Student: This site on Peroxin-7, from flowering plants, mixes oily loop residues and aromatic rings with charged side chains. How does a small helical binder suit such varied chemistry?

The target sequence is: MPVFKTPFNGYAVQFSPFYERRLAVATAQNFGILGNGRLHVLDLSPSPASPIAEVASYDTADGVYDVSWSESRDSLLAAAVADGSVRLYDAALPPPPTPSAPSSSTPARSTPSTTTPSAATPSSPPPGTTPSSSGPPTAPPASEPSANTPTAVWDVREPGSTMIIAGHDFEILSCDWNKYDDCILATASVDKSIKVWDVRNYRVPVAVMNGHSYAVRKVKFSPHRGSLIASCSYDMTVCLWDYMVEDALVGRYDHHTEFAVGVDMSVLVEGLLASTGWDELVYVWQHGTDPRAP

The starting minibinder, of 88 residues, is: GQKLLEEIKKEIKKLIAQMAKSDENKEEVVADVKKEAYEGFSEEIFRNIVNAAQEVLKTATRQEKKLLKYLLAFLTIPARAVEAKENQ

Co-folded model of the target and the binder:
Amino acid sequence: MPVFKTPFNGYAVQFSPFYERRLAVATAQNFGILGNGRLHVLDLSPSPASPIAEVASYDTADGVYDVSWSESRDSLLAAAVADGSVRLYDAALPPPPTPSAPSSSTPARSTPSTTTPSAATPSSPPPGTTPSSSGPPTAPPASEPSANTPTAVWDVREPGSTMIIAGHDFEILSCDWNKYDDCILATASVDKSIKVWDVRNYRVPVAVMNGHSYAVRKVKFSPHRGSLIASCSYDMTVCLWDYMVEDALVGRYDHHTEFAVGVDMSVLVEGLLASTGWDELVYVWQHGTDPRAP
Amino acid sequence: GQKLLEEIKKEIKKLIAQMAKSDENKEEVVADVKKEAYEGFSEEIFRNIVNAAQEVLKTATRQEKKLLKYLLAFLTIPARAVEAKENQ
């Protein structure tokens, strides 16, 4: 299984929406409590000797808890930093080599931040760090470092707006909108469960997925199959679920040796997952050819 | 200083022992510590918590390590998120 070692604890991972073999990883020192952060840009290589290579990195004085690729500019990243700022990095990286390139044209293998866009953000455009492109108006507040919603209530626009879902017995740590039905929302909680909601009939969840033995830290809907959900947990596992099937658990991956904190599913390569956690490892793998998968 | 570090180590061990008693105690300890952190731990306090936790982890049992890591996971995110959201 392809793996990359980060110097700091992993907190978030996201695949590029432009390049099949590119992803970004947010990291933070010292359990994310205090100290420096680092944002990594990684490329997947067809070479078994170096399946994941770093092509850029950016150091921060405080931890990096979340990362998002721009959907309009192929090298632009937004990073959520523990000091309350959002930092924009234009990596200006070349596209990764095509699969037919056999050779040593993996230029960023060795040097963190060698391809500096200068640390100065040139007039950074207003990036859609909010991926509003898919959101109904009640986009979840779930950008990390969370906007961790307290137990039971997650809509911060209370005074004038909206519905409140009393969804879980303990804090909700993550939520994500379905990519195919804008009324379907998943929530992940300290109560060890994942729930799926239809906001049109929000009093009862559409599905409840149990199987994690500790708090569920992050949940993501598949960009390829609307019923699939990936999750990561403080039980050190990543799980894949089909919430429309009675036996919902499709896969369980226990490769992490510490809390699994970040998970993503590639928008460009169906079935490609990435995860990161407190063991300072980034895993990238294709979930198996499940006969029920498209 | 070193005196503060030792006091925080003692408190960590006490909290872990409480957390080990039941799942209810575990969640109560987490909630109480998050509230204190939300009310404003200084950078010095956070640094001593990290250093003390690292020292405790060196000699902790497997169960104590799990409990301490669980507590630490809630110090990073809820405290900072609440601080960022709290306008007042």

Tutor: We can compare each mutant with the current lead, beginning with that design. Every structure and binding effect here is computed, not measured.

Student: Take Q54N/L57F/L72T. On binder helix 3, Gln54 grazes target Asn30 and Phe31, and Leu57 rests on Phe31. Leu72, on helix 4, meets target Phe31 and Ile33.

Tutor: The predicted effect is strongly negative, so the start remains the current lead. No reliable complex emerges. Disturbed packing around target Phe31 is plausible, since all three positions touch it.

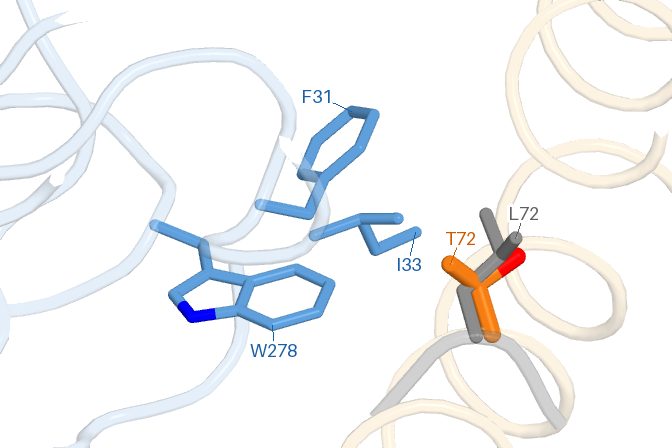
L72T is shown beside target Phe31, Ile33 and Trp278, with the old side chain gray, the new one orange and target residues blue. Each close-up shows one of several predicted models, with close polar atoms joined by dashes; the text goes by what most predictions agree on, which may be fewer bonds.

Student: What about F46W/L57I? On helix 3, Phe46 lies against target Ile33, and Leu57 against target Phe31.

Tutor: This has a positive predicted effect and becomes the current lead. Both positions keep their partners, but the binder shifts: its Lys66 reaches target Tyr214, and its Glu43 leaves target Leu34. The reshaped hydrophobic pair may fit better, though neither swap is isolated.

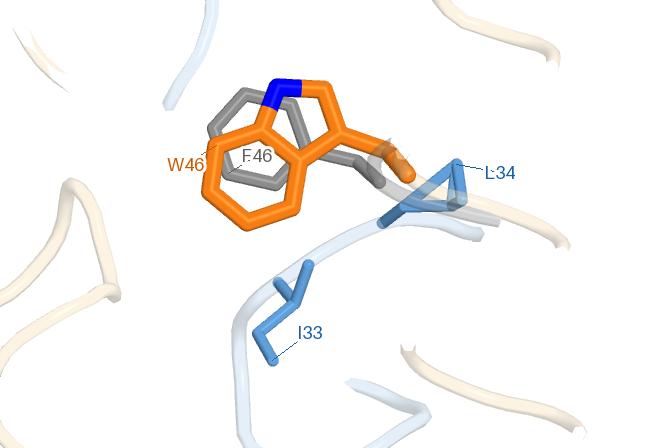
F46W is shown with target Ile33 and Leu34.

Student: R47F replaces a helix 3 arginine that leans on target Leu34. What happens?

Tutor: The predicted effect is neutral, and the current lead stays. Phe47 touches the same leucine in a shifted pose, so the ring may offer little beyond arginine's own hydrocarbon stretch.

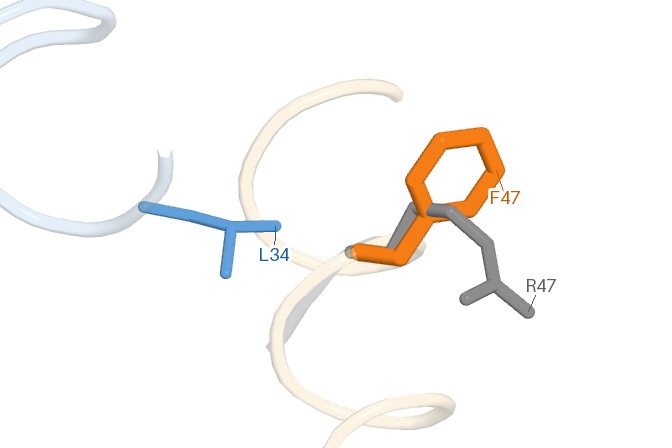
R47F appears beside target Leu34.

Student: And P78S/E83L/Q88Y? On helix 4, Pro78 touches target Tyr65, and Glu83 sits near the like-charged target Glu171. The binder's terminal Gln88 has no steady partner.

Tutor: Together they are predicted to be neutral, and none is kept. The pose moves, bringing binder Leu83 onto target Leu34 and binder Arg80 onto target Ala82, while Ser78 and Tyr88 make no lasting contact. Gains and losses may cancel.

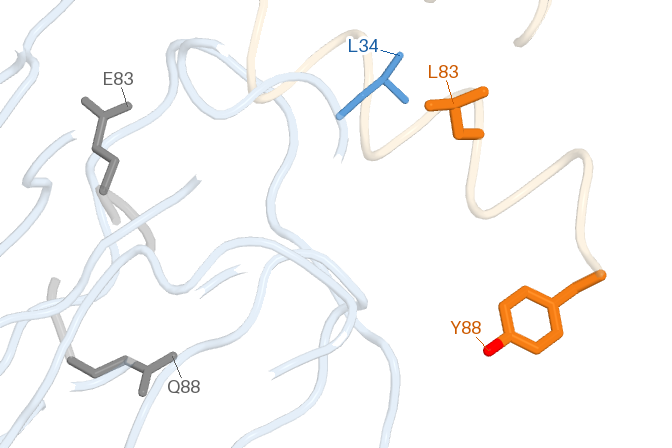
E83L and Q88Y are shown with target Leu34, the old binder laid onto the new pose.

Student: In K66I/R80I, both on helix 4, Lys66 starts against target Tyr214, and Arg80 has no stable contact.

Tutor: The effect is predicted to be positive, and both swaps carry forward. The binder resettles with Ile66 on target Tyr214 and Met236, and Ile80 just brushing target Gly84. A branched hydrocarbon probably suits the tyrosine and methionine patch, though either swap could contribute.

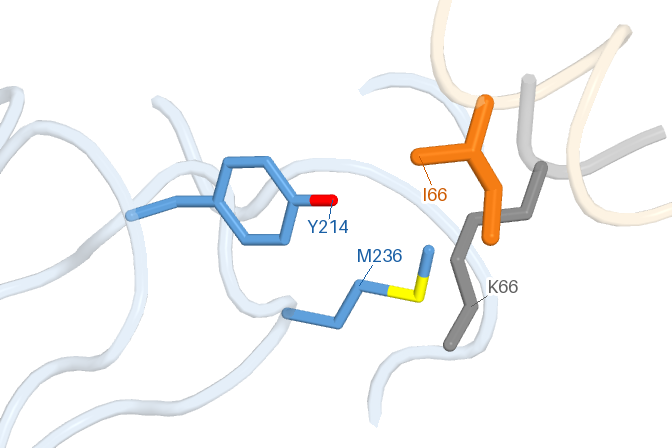
K66I is drawn with target Tyr214 and Met236.

Student: I80R/E83I restores that arginine. Binder Ile80 only brushes target Gly84, and Glu83 now lacks a steady partner.

Tutor: A positive predicted effect makes this the current lead. In a shifted pose, Arg80 hydrogen-bonds to the backbone of target Gly32 and lies along Tyr65 and Ala82. Binder Ile83 grazes target Ile33 and Leu34, while binder Thr76 leaves Ile33. Arginine's reach and a nonpolar residue at 83 may work together.

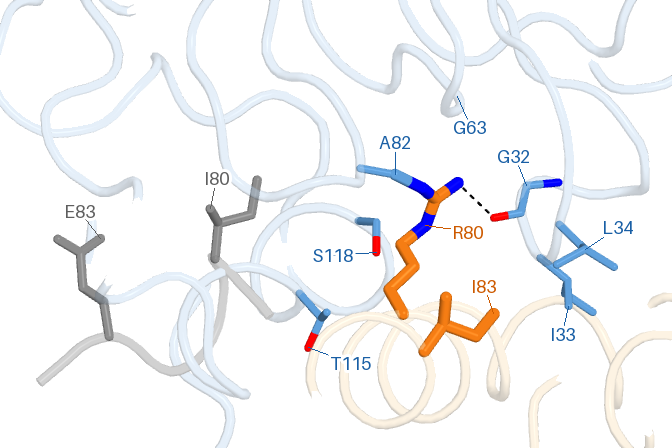
I80R/E83I is shown with target Gly32, Ile33, Leu34 and Ala82, the old binder overlaid on the new pose.

Student: How does E43V fare? Glu43, on helix 3, has no consistent target contact at this point.

Tutor: Its predicted effect is positive, so valine stays. Val43 lightly touches target Leu34, and binder Trp46 and Ile83 now settle against that leucine too. Removing a charge probably lets a hydrophobic cluster close around it.

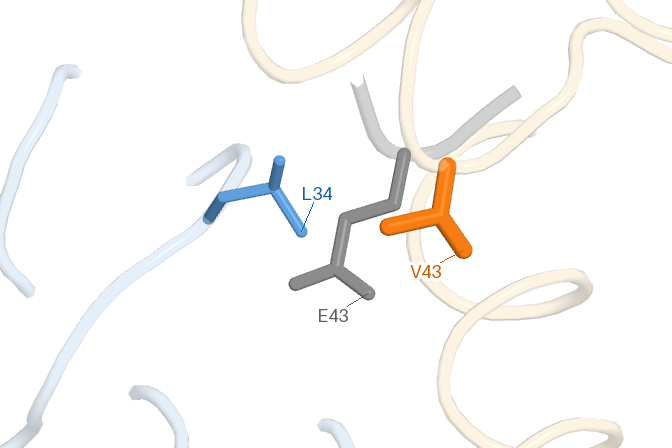
E43V appears next to target Leu34.

Student: Consider W46F/A79S. Binder Trp46 covers target Ile33 and Leu34, and Ala79, on helix 4, touches the same Ile33.

Tutor: Here the predicted effect is strongly negative, and the current lead stands. Phe46 retains only Ile33, and Ser79 loses its contact. As the pose shifts, binder Ala73 gains target Phe259, but binder Gln54 and Ile57 leave target Phe31, and Gln54 loses its hydrogen bond to target Asn30. A smaller ring, a hydroxyl facing an oily surface, or both may unsettle the packing on this loop.

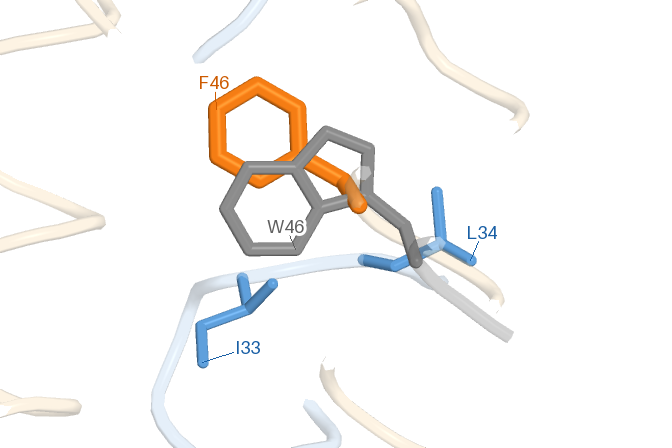
W46F is shown with target Ile33 and Leu34.

Student: What of W46E/Y70T? Trp46 has those same partners, and Tyr70, on helix 4, lies against target Tyr214 and Tyr234.

Tutor: That mutant is set aside, with a strongly negative predicted effect. There is no dependable pose to inspect. Trading two large aromatics for an acid and a small polar residue likely strips packing from two patches at once.

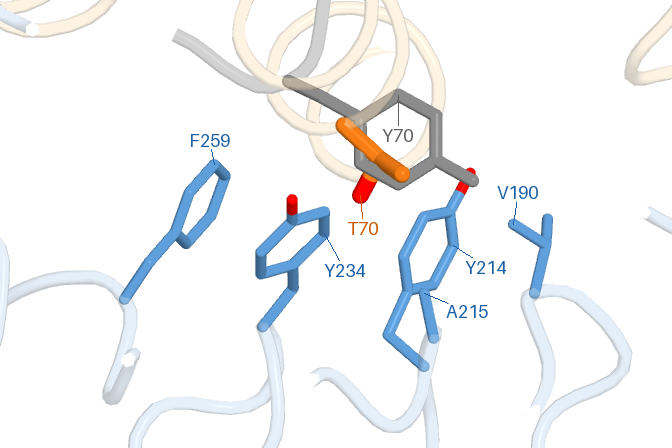
Y70T is drawn among target Val190, Tyr214, Ala215, Tyr234 and Phe259.

Student: E27M/K34R changes helix 2, where Glu27 rests on target Phe170 and Lys34 forms a salt bridge with target Glu171.

Tutor: The predicted effect is negative, so neither swap is kept. Met27 touches target Phe170 and Val190, and Arg34 preserves the salt bridge. These contacts don't explain the decline.

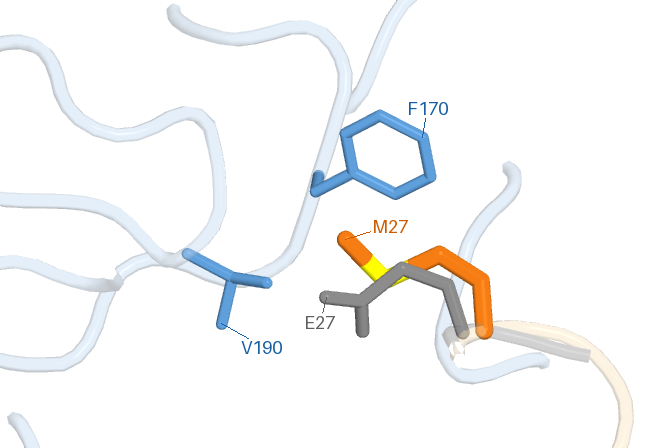
E27M is shown beside target Phe170 and Val190.

Student: And R80W/N87S? Binder Arg80 lies on target Tyr65 and Ala82, while Asn87, at the end of helix 4, skims target Asp62 and Asp83.

Tutor: The prediction is a large negative effect, leaving the current lead in place. Neither new residue holds a contact. The displaced binder gains a contact from Ala73 to target Phe259, but its Trp46 and Ile83 leave target Leu34, and Ile83 also leaves target Ala82. A rigid indole may not fit where flexible arginine does, though Ser87 could share the blame.

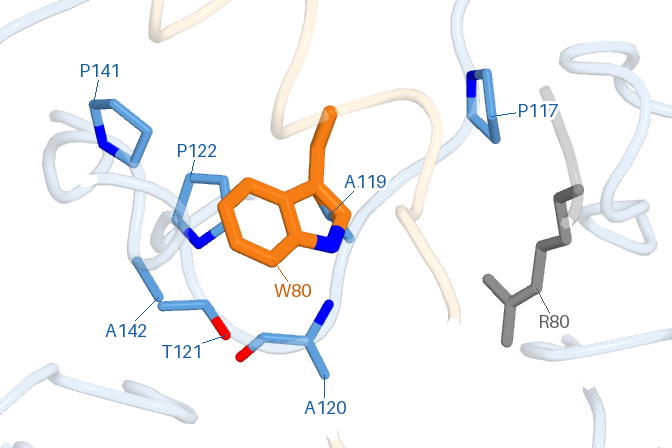
R80W is shown with target residues including Pro117, Ala120 and Pro122, the old binder laid onto the new pose.

Student: What does E28K/W46F/I77E do? Glu28 on helix 2 and Ile77 on helix 4 have no steady partners, and Trp46 covers target Ile33 and Leu34.

Tutor: The predicted effect is positive, and all three swaps enter the current lead. Phe46 keeps both partners, and binder Val43 sits more fully on Leu34. Lys28 has no stable contact, and Glu77 approaches the like-charged target Glu171, so the contacts explain little. Still, phenylalanine is tolerated at 46, which suggests that Ser79, alone or in combination, accounts for the W46F/A79S result.

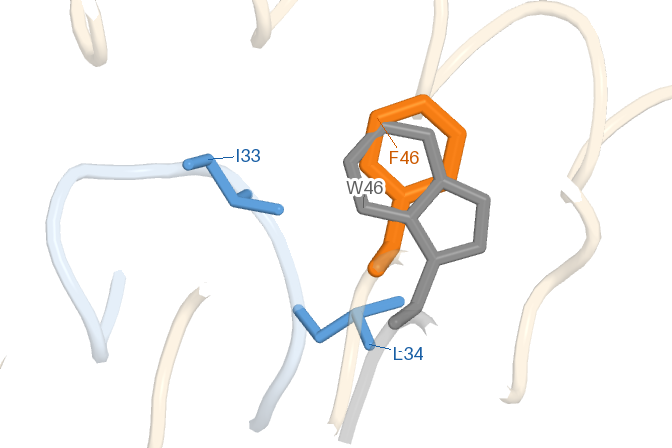
W46F appears alongside target Ile33 and Leu34.

Student: In D23E/T76E/R80L, Asp23 on helix 2 starts in a salt bridge with target Lys192. On helix 4, Thr76 touches target Gly32, and Arg80 touches target Tyr65 and Ala82.

Tutor: With a negative predicted effect, this one is dropped. Glu23 and Leu80 keep the old partners, while Glu76 meets target Tyr11. Binder Val50 gains target Phe31, but binder Ala79 loses target Ile33. A longer, charged residue at 76 may disturb that loop's fit, though the swaps can't be separated.

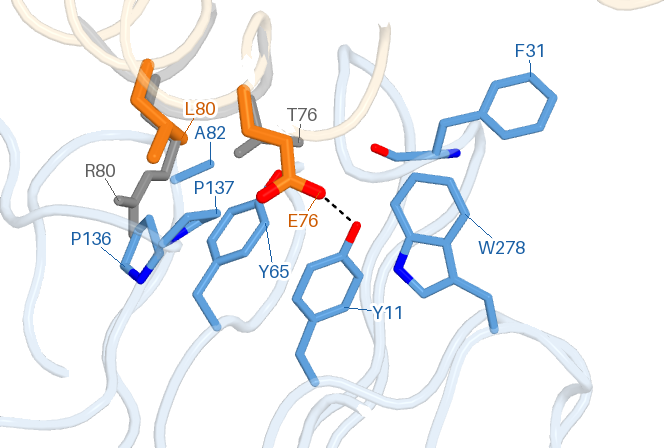
T76E and R80L are drawn with target Tyr11, Phe31, Tyr65, Ala82 and Trp278.

Student: How about A53S/L72S? Ala53, on helix 3, has no regular target contact, and binder Leu72 meets target Phe31 and Ile33.

Tutor: The predicted effect is sharply negative, and the current lead holds. No convincing pose appears, as with the mutant containing L72T. Both results suggest that position 72 needs hydrophobic bulk, although neither changes it alone.

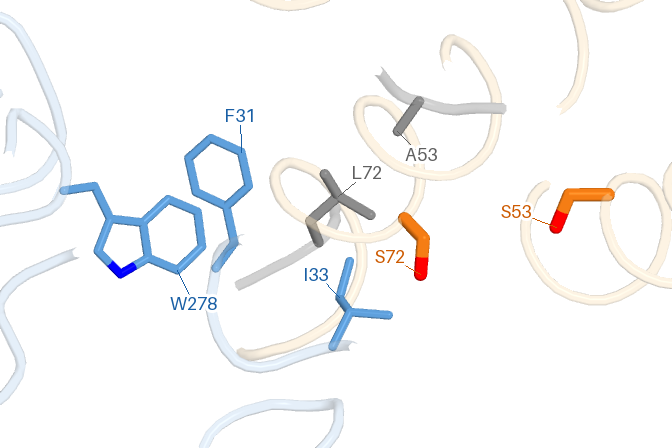
L72S and A53S are shown with target Phe31, Ile33 and Trp278.

Student: Take K69R/I83K, on helix 4. Lys69 lies against target Phe31, Phe259 and Trp278 and pairs with Glu258. Binder Ile83 touches target Leu34 and Asp83.

Tutor: Neither swap carries forward, because the predicted effect is negative. Arg69 keeps the salt bridge and its ring contacts except Phe31. Lys83 trades its packing for a salt bridge with target Asp62, and binder Leu72 gains target Trp278. A new ion pair, competing with water, may not repay the lost nonpolar contact.

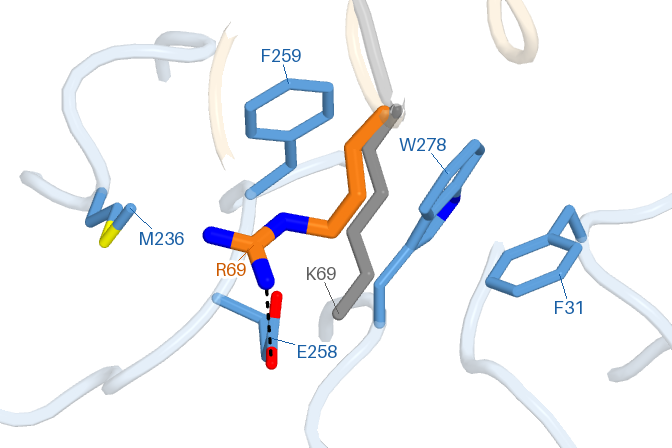
K69R is drawn among target Phe31, Met236, Glu258, Phe259 and Trp278.

Student: What follows from I66Q/R80M/N87H? Ile66 touches target Tyr214 and Met236, Arg80 touches target Tyr65 and Ala82, and Asn87 now hydrogen-bonds to the backbone of target Asp83.

Tutor: A negative effect is predicted, so the current lead is unchanged. Gln66 loses Met236, Met80 keeps both partners, and His87 touches Asp83 without the hydrogen bond. Binder Leu75 gains target Ile33, apparently too little to offset the losses.

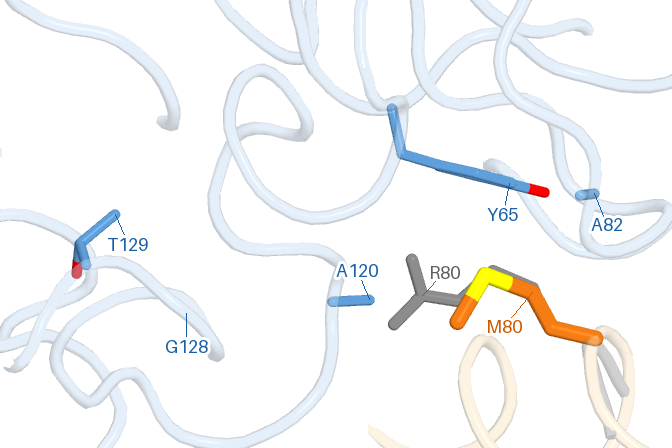
R80M is shown with target residues including Tyr65 and Ala82.

Student: And D23E/A73K? Binder Asp23 pairs with target Lys192, and Ala73, on helix 4, sits against target Tyr234 and Trp278.

Tutor: The predicted effect is strongly negative, and the mutant is not kept. No trustworthy complex is modelled. Since Glu23 preserves the salt bridge in an earlier mutant, the likelier cause is a long, charged lysine where a methyl group fits against aromatic rings.

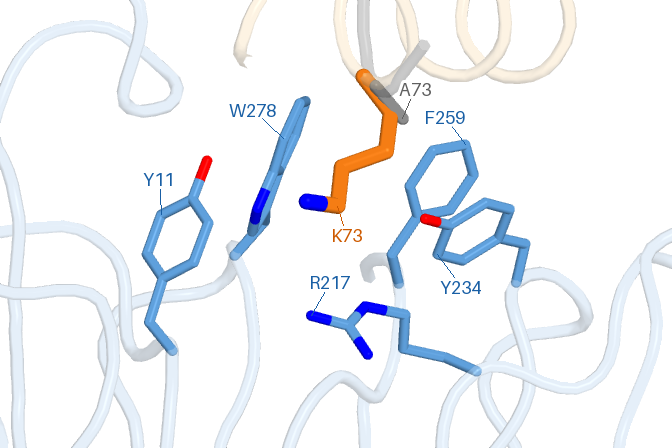
A73K appears with target Tyr11, Arg217, Tyr234, Phe259 and Trp278.

Student: Which design comes out best overall?

Tutor: The current lead, which differs from the start by E28K/E43V/L57I/K66I/I77E/E83I. Their combined predicted effect is strongly positive, and the interface is modelled with confidence.

Its sequence is: GQKLLEEIKKEIKKLIAQMAKSDENKEKVVADVKKEAYEGFSVEIFRNIVNAAQEVIKTATRQEKILLKYLLAFLTEPARAVIAKENQ

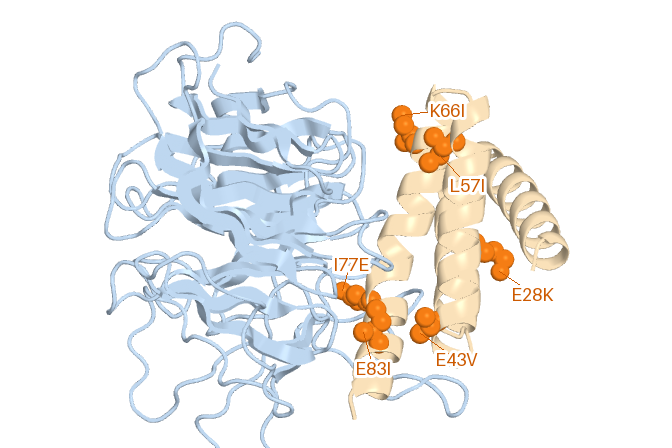
The whole final complex shows the target in pale blue and the binder in pale orange, with side chains that differ from the start as orange spheres.

Student: So what does this target want from a binder?

Tutor: The predictions favor hydrophobic cover for target Phe31, Ile33 and Leu34, supplied by binder Val43, an aromatic at 46, Val50, Ile57, Leu72, Ala79 and Ile83. Across the patch around target Tyr214, Tyr234 and Trp278, they favor a binder with isoleucine at 66, tyrosine at 70 and a small alanine at 73, with Phe74 alongside.

The preferred design also keeps salt bridges from binder Asp23, Lys34 and Lys69 to target Lys192, Glu171 and Glu258, respectively, along with hydrogen bonds from its Gln54 and Asn87 and a flexible Arg80.

The warnings come from combined swaps, so each is an inference. The predictions disfavor small polar residues at binder positions 70, 72 and 79, charge at 46, 73, 76 or 83, and tryptophan at 80.